Researcher: The target is the phosphocarrier protein HPr from Mycoplasmatota: MKEATFSIHYPYGMHARPATVLVAKANTFKSRITLTYRGNAVNMKSIMGVMSQGIPAKTPFKVAAEGVDEEAAILAIAGAIEDINSNL

The starting nanobody is: QVQLQESGGGLVQAGGSLRLSCAASGRDFSKMVMGWFRQAPGKEREFVAAISSSGGSTYDADSVKGRFAISRDNAKNTVYLQMNSLKPEDTAVYYCAALDRSSGGSGGDHEFYWGQGTQVTVSS

A model of the two together, with the target as the first chain:
């Protein structure tokens, strides 16, 4: 299992636009990917799960990947988050 | 602080091969997950391949599976992307990327580094 902590700097936080991008990236990997915020874990491959968390801007959340491609999944999600945060 | 410098890009005919290199400067290269991304004009940057810190596990995006091979040489602080059977749709700027070791309990964002990019152009 690999995990890392991230934040979204988009002013509305984990809203439809960043959530759509991240869910799409997560769905390209075979690993189980879990997003945890304030102790609530959701499937990061589910747009409804991710958006239901209501994560505010610049607020930490944890992404965990478990499976054969877990390191690639975390790297790709990290890259997508960096791009989201750079293109505000 | 880690700096990444790609090399080996250029113009190649469809069906041809190129080998990209990415030299990392700084410390802790052997603890980093390394990878390659690419960005075609007008498109978002996409994941291409990743390699574990030990080099024991590699992953390729479906679009390049069987054609590209990522490898690393921790003694030289270098990661490579061997690209075979190149297609015009592989034309893009290729970026080396590094993610500092992921672990539970870390606060804030992880250290993520981009290279400056190297152009690969595949002509038909």
């Amino acid at each position: 299992m690999k995990e890392a902590t991230f934040s979204i700097h988009y002013p509305y936080g984990m809203h439809a636009r960043p959530a759509t991008v991240l869910v799409a990236k997560a769905n390209t990997f075979k690993s189980r990917i879990t997003l945890t915020y304030r102790g609530n874990a959701v499937n990061m491959k589910s747009i409804m799960g991710v958006m239901s968390q209501g994560i505010p801007a610049k607020t930490p959340f944890k992404v965990a990947a478990e499976g054969v491609d877990e390191e690639a999944a975390i790297l790709a999600i990290a890259g997508a988050i960096e791009d989201i945060n750079s293109n505000l | 602080q880690v700096q990444l410098q790609e090399s080996g890009g250029g113009l190649v005919q469809a069906g041809g091969s190129l080998r990209l290199s990415c030299a990392a400067s700084g410390r802790d290269f052997s603890k980093m997950v390394m990878g390659w991304f690419r960005q075609a004009p007008g498109k978002e940057r996409e994941f291409v391949a990743a390699i574990s810190s030990s080099g024991g596990s590699t992953y390729d995006a479906d679009s390049v599976k069987g054609r590209f091979a990522i490898s690393r040489d921790n003694a030289k602080n270098t990661v490579y992307l061997q690209m075979n059977s190149l297609k015009p749709e592989d034309t893009a700027v290729y970026y080396c990327a590094a993610l500092d070791r992921s672990s539970g309990g870390s606060g804030g964002d992880h250290e993520f580094y981009w290279g400056q990019g190297t152009q690969v152009t595949v002509s038909s």

Modeller: All structures and binding changes here are computed predictions, not measurements.

Researcher: Numbering sequentially along each chain, would S102R in CDR3 give the binder a firmer predicted hold?

Modeller: No, about as firm as before. Neither serine nor the longer, charged arginine keeps a steady contact with HPr. The starting design remains the running best.

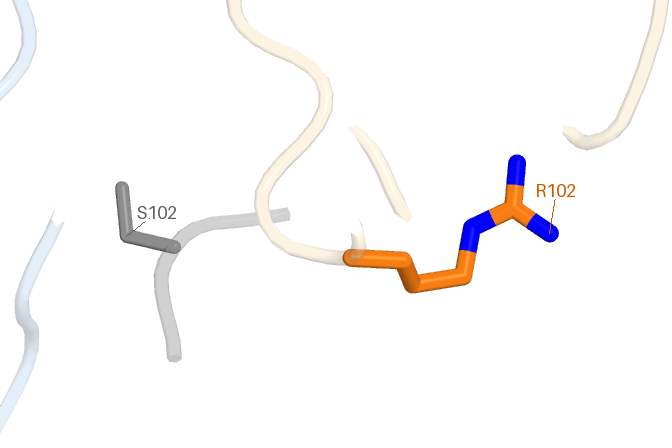
S102R, with no target residue near enough to draw; close-ups show old side chains in gray, new ones in orange and target residues in blue. These views use one predicted model apiece and draw its polar contacts as dashes; a bond that most other predictions lack is treated as absent in the text.

Researcher: Should I expect H110Y, also in CDR3, to change predicted binding?

Modeller: Yes, for the better. Histidine packs against the target's strand residue A4. Tyrosine also reaches HPr's F6 and A78 and hydrogen-bonds to its E82, while the binder's G108 gains a backbone hydrogen bond with the target's T5. The larger ring seems suited to spanning strand and helix. H110Y joins the running best.

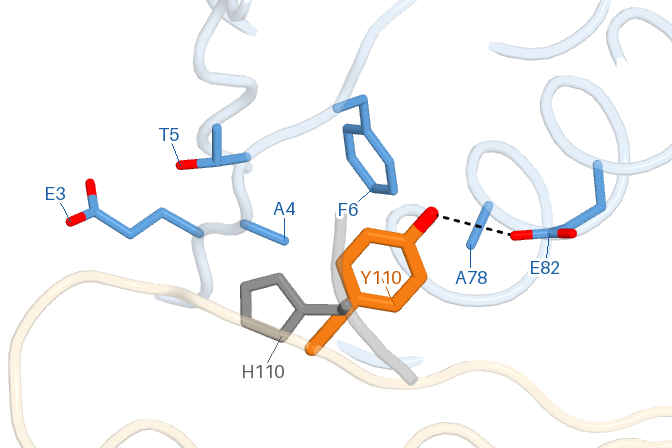
H110Y with target residues E3, A4, T5, F6, A78 and E82.

Researcher: Would you expect S53V in CDR2 to loosen the hold?

Modeller: No, it is predicted to tighten it. Serine only grazes the target's helix residue E71, whereas valine hydrogen-bonds to it through the backbone. Valine's side chain cannot form such bonds, so it may help by positioning the loop. This substitution is kept.

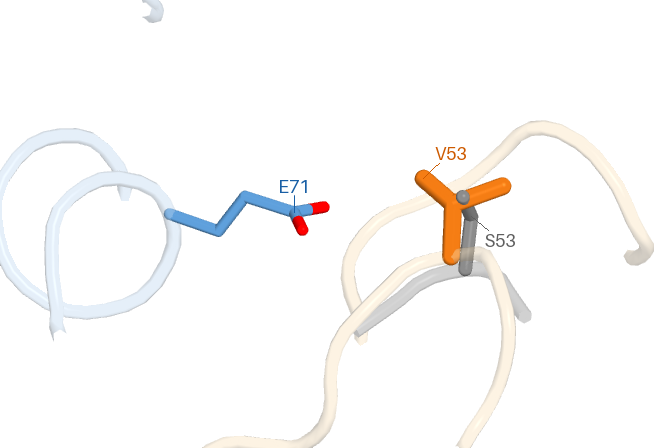
S53V with target residue E71.

Researcher: With G107P in CDR3, would the modelled grip be firmer?

Modeller: No, about the same. Glycine and the more rigid proline both just brush the target's T5. The binder's R101 loses its hydrogen bond to the backbone of HPr's E3, at no evident cost. Glycine stays.

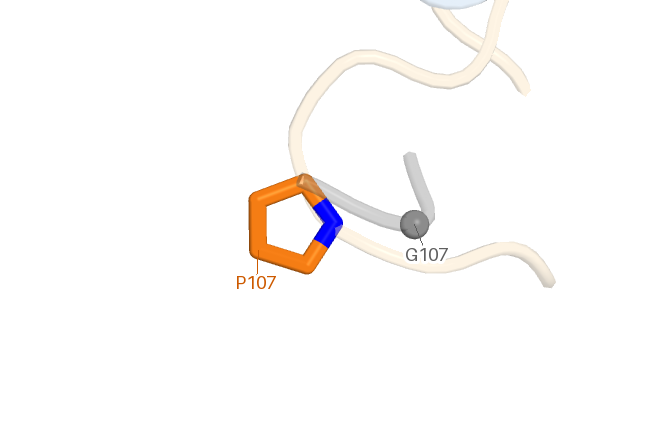
G107P, with no target residue near enough to draw.

Researcher: Does the reversal Y110H leave predicted binding intact?

Modeller: No, it changes it for the worse. Tyrosine here rests against the target's T5 and F6 and hydrogen-bonds to E82. Histidine keeps F6 and bonds to T5's backbone, and the binder's L99 gains contact with HPr's A78, but the E82 bond goes. Tyrosine's longer reach probably matters, and it stays.

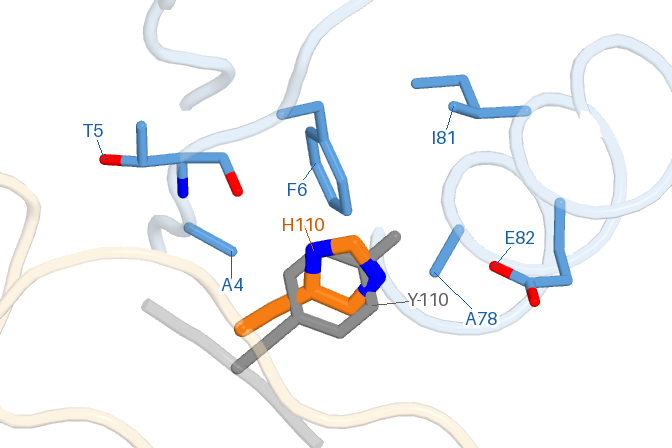
Y110H with target residues A4, T5, F6, A78, I81 and E82.

Researcher: Would V33T in CDR1 weaken the hold?

Modeller: No, the prediction is a stronger one. Valine packs against the target's E71 and L75. Threonine, similar in shape, keeps both contacts and adds a hydrogen bond to E71. A hydroxyl beside that carboxylate plausibly explains the gain. V33T is carried forward.

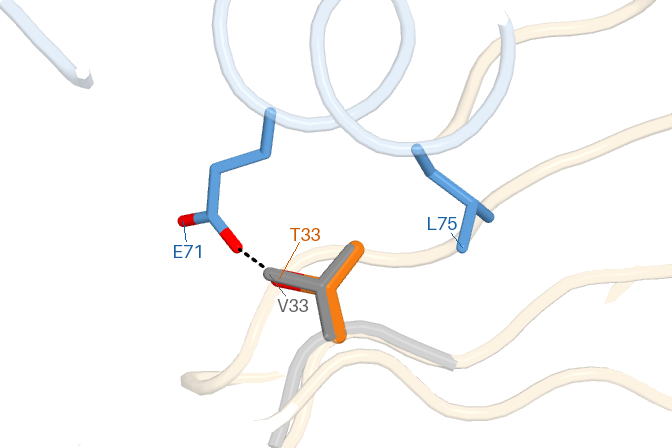
V33T with target residues E71 and L75.

Researcher: Would the binder hold on more firmly with S106G in CDR3?

Modeller: No, the computed hold is about the same. Neither residue touches HPr consistently, so losing the hydroxyl removes no lasting contact. The running best keeps serine.

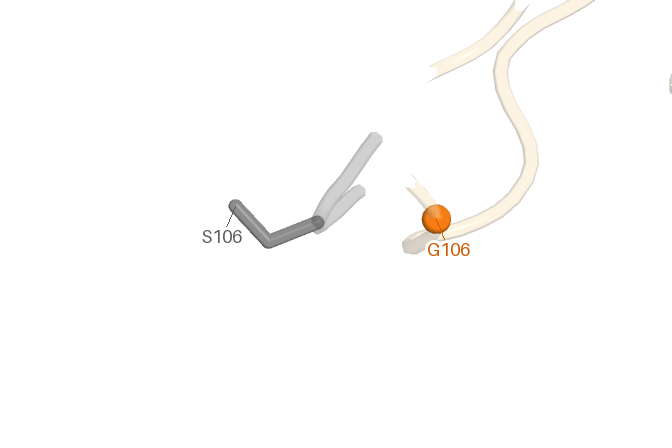
S106G, with no target residue near enough to draw.

Researcher: Should I expect S52M in CDR2 to affect binding?

Modeller: Yes, predicted binding worsens. Serine scarcely meets the target's E71, while methionine packs against E71 and A72. The binder's Y110 gains contact with HPr's A78, but its T33 stops packing against E71. The bulkier side chain may crowd a spot threonine already fills well. Serine stays.

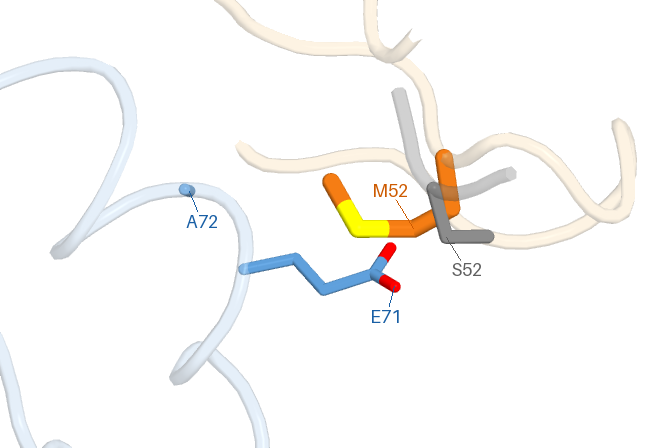
S52M with target residues E71 and A72.

Researcher: Would you expect G107F to loosen the hold?

Modeller: No, the modelled hold is essentially unchanged. In the current running best, glycine has a backbone hydrogen bond to the target's T5. Phenylalanine only skims T5, so that bond appears dispensable. The substitution is set aside.

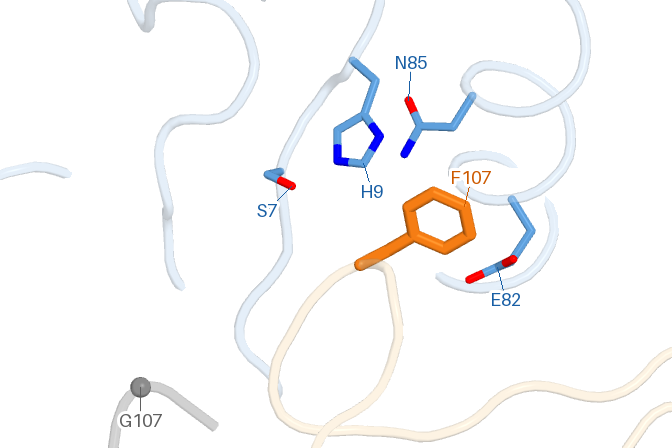
G107F with target residues S7, H9, E82 and N85.

Researcher: And with G107T, is the predicted grip firmer?

Modeller: No, about as firm. Threonine preserves the backbone hydrogen bond to the target's T5 and adds nothing further. Since proline and phenylalanine are also tolerated, side-chain identity seems to matter little here. Glycine remains.

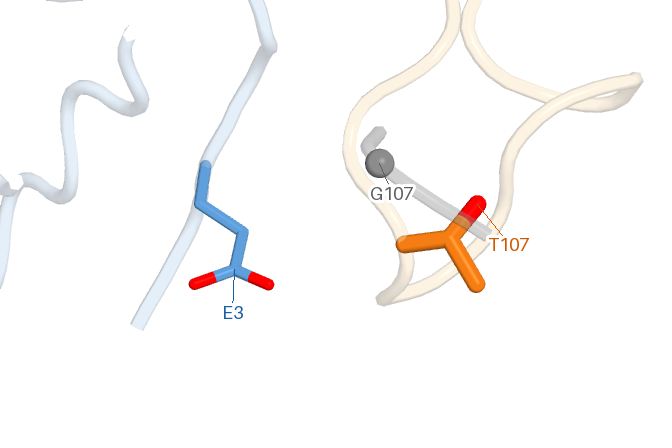
G107T with target residue E3.

Researcher: Does F112Y in CDR3 leave binding intact?

Modeller: No, predicted binding is far worse. Phenylalanine lies against the target's helix at L75, A78, G79 and E82. With tyrosine, no reliable bound arrangement emerges, so its contacts cannot be read. Perhaps this snug, largely nonpolar site cannot accommodate a hydroxyl. Phenylalanine stays.

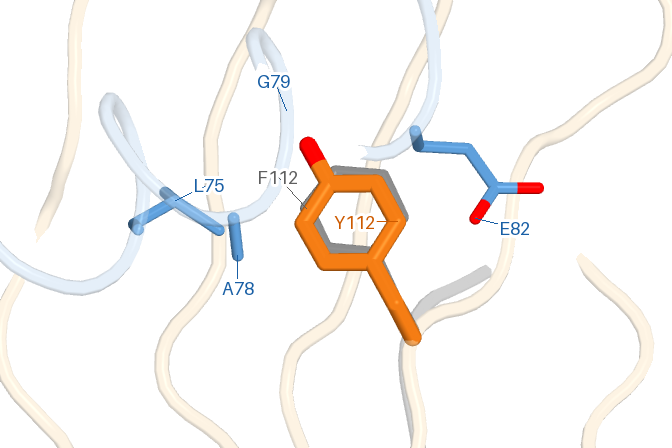
F112Y with target residues L75, A78, G79 and E82.

Researcher: Would Y59L in CDR2 loosen the hold?

Modeller: Yes, it loosens in the prediction. Tyrosine packs against the target's D69 and A72. Leucine keeps both and adds HPr's F29, so the contacts alone don't explain the loss. A flat ring may fit this surface better than a branched chain. Tyrosine is retained.

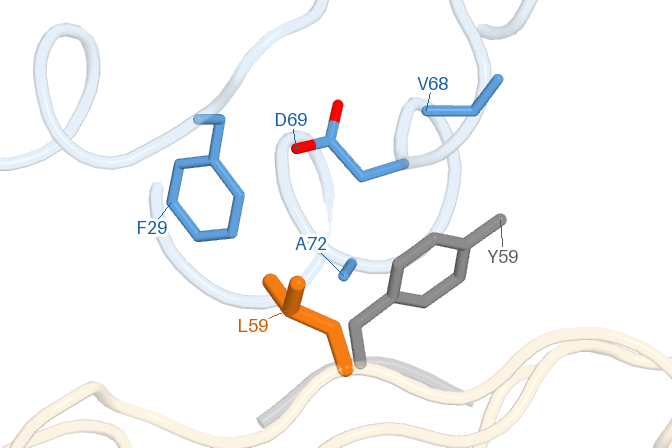
Y59L with target residues F29, V68, D69 and A72.

Researcher: With G108T in CDR3, would the binder hold more firmly?

Modeller: Yes, more firmly, as modelled. Glycine's backbone hydrogen bond with the target's T5 gives way to a glancing touch, while the binder's framework residue F47 gains packing against HPr's A72. These contacts don't clearly account for the gain, though threonine might restrict a flexible loop. G108T enters the running best.

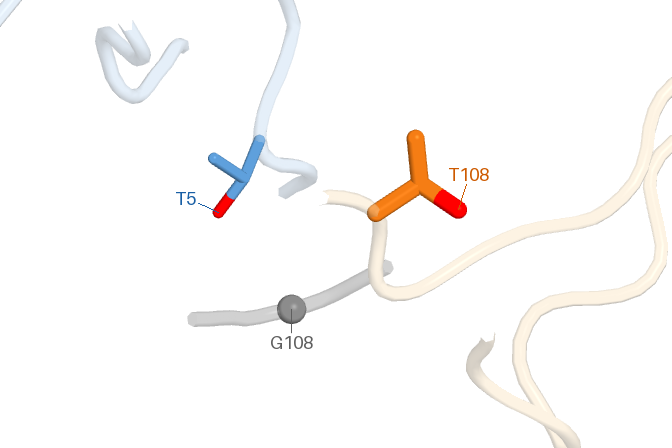
G108T with target residue T5.

Researcher: On this new background, should I expect S106G to change anything?

Modeller: Predicted binding is left intact. Again, neither serine nor glycine has a lasting contact with HPr, and serine stays.

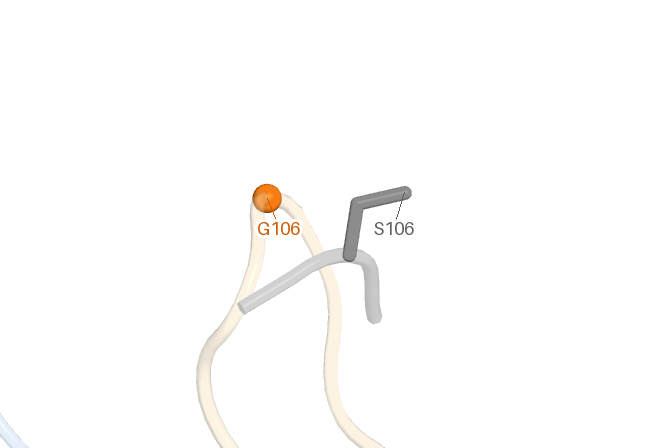
S106G on the updated binder, with no target residue near enough to draw.

Researcher: Would you expect Y59F to loosen the hold?

Modeller: No, the computed hold is much the same. Phenylalanine keeps the target's D69 and A72 and adds F29, while the binder's F47 loses contact with A72. Set beside leucine, this suggests the ring matters more than the hydroxyl. The running best keeps tyrosine.

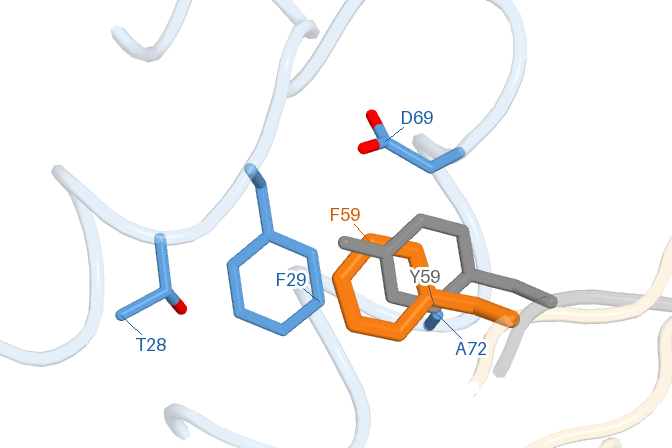
Y59F with target residues T28, F29, D69 and A72.

Researcher: Would R101F in CDR3 give a firmer hold?

Modeller: No, it is predicted to be about as firm. Arginine's hydrogen bond to the backbone of the target's E3 is traded for packing against K2 and I74. The binder's F47 and Y110 also gain contact with HPr's L75 and A4, respectively. The changes may offset each other, and arginine stays.

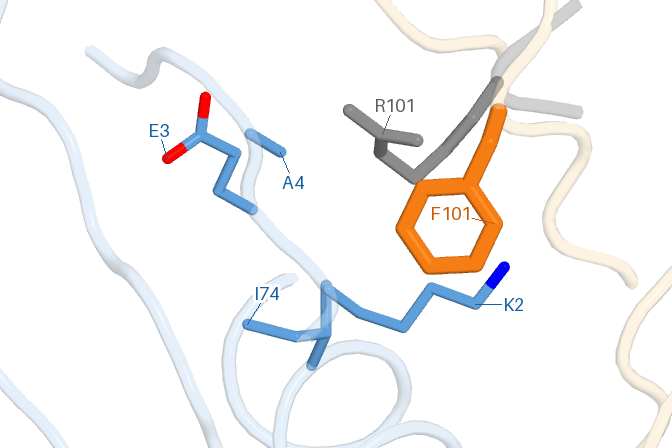
R101F with target residues K2, E3, A4 and I74.

Researcher: Which design comes out best overall?

Modeller: The one carrying V33T, S53V, G108T and H110Y, with a confidently modelled interface and far better predicted binding than the start: QVQLQESGGGLVQAGGSLRLSCAASGRDFSKMTMGWFRQAPGKEREFVAAISVSGGSTYDADSVKGRFAISRDNAKNTVYLQMNSLKPEDTAVYYCAALDRSSGGSGTDYEFYWGQGTQVTVSS

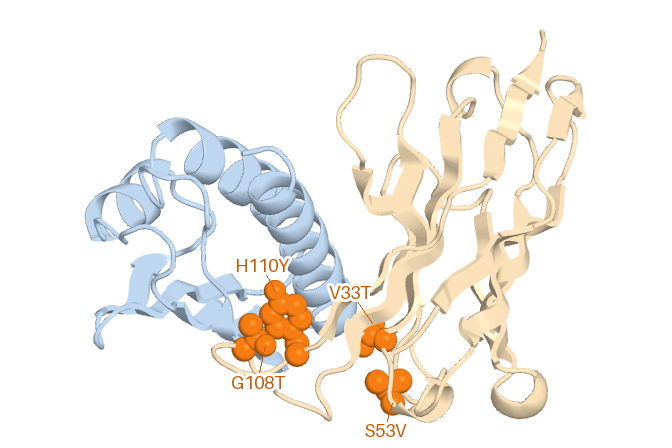
The final complex, with the target pale blue, the binder pale orange and the substituted side chains as orange spheres.

Researcher: What does this target want from a binder?

Modeller: The predictions favor nonpolar cover for HPr's helix, especially A72, I74, L75, A76, A78 and G79. The binder supplies it through F37, F47, A50, L99, F112 and W114, of which only F112 is tested in these steps.

Polar partners suit the helix's acidic residues. The binder's T33 side chain and V53 backbone bond to the target's E71, and its R45 forms a salt bridge with D83. Along HPr's strand, the binder's R101 bonds to E3, D109 bonds to T5, and Y110 packs against F6.

Within the binder, the predictions favor an aromatic ring at 59, threonine over glycine at 108, and tyrosine over histidine at 110, although that tyrosine's bond to the target's E82 is absent from the final model. Positions 101, 102, 106 and 107 tolerate the substitutions tried. The predictions argue against methionine at 52, leucine at 59 and, above all, tyrosine at 112.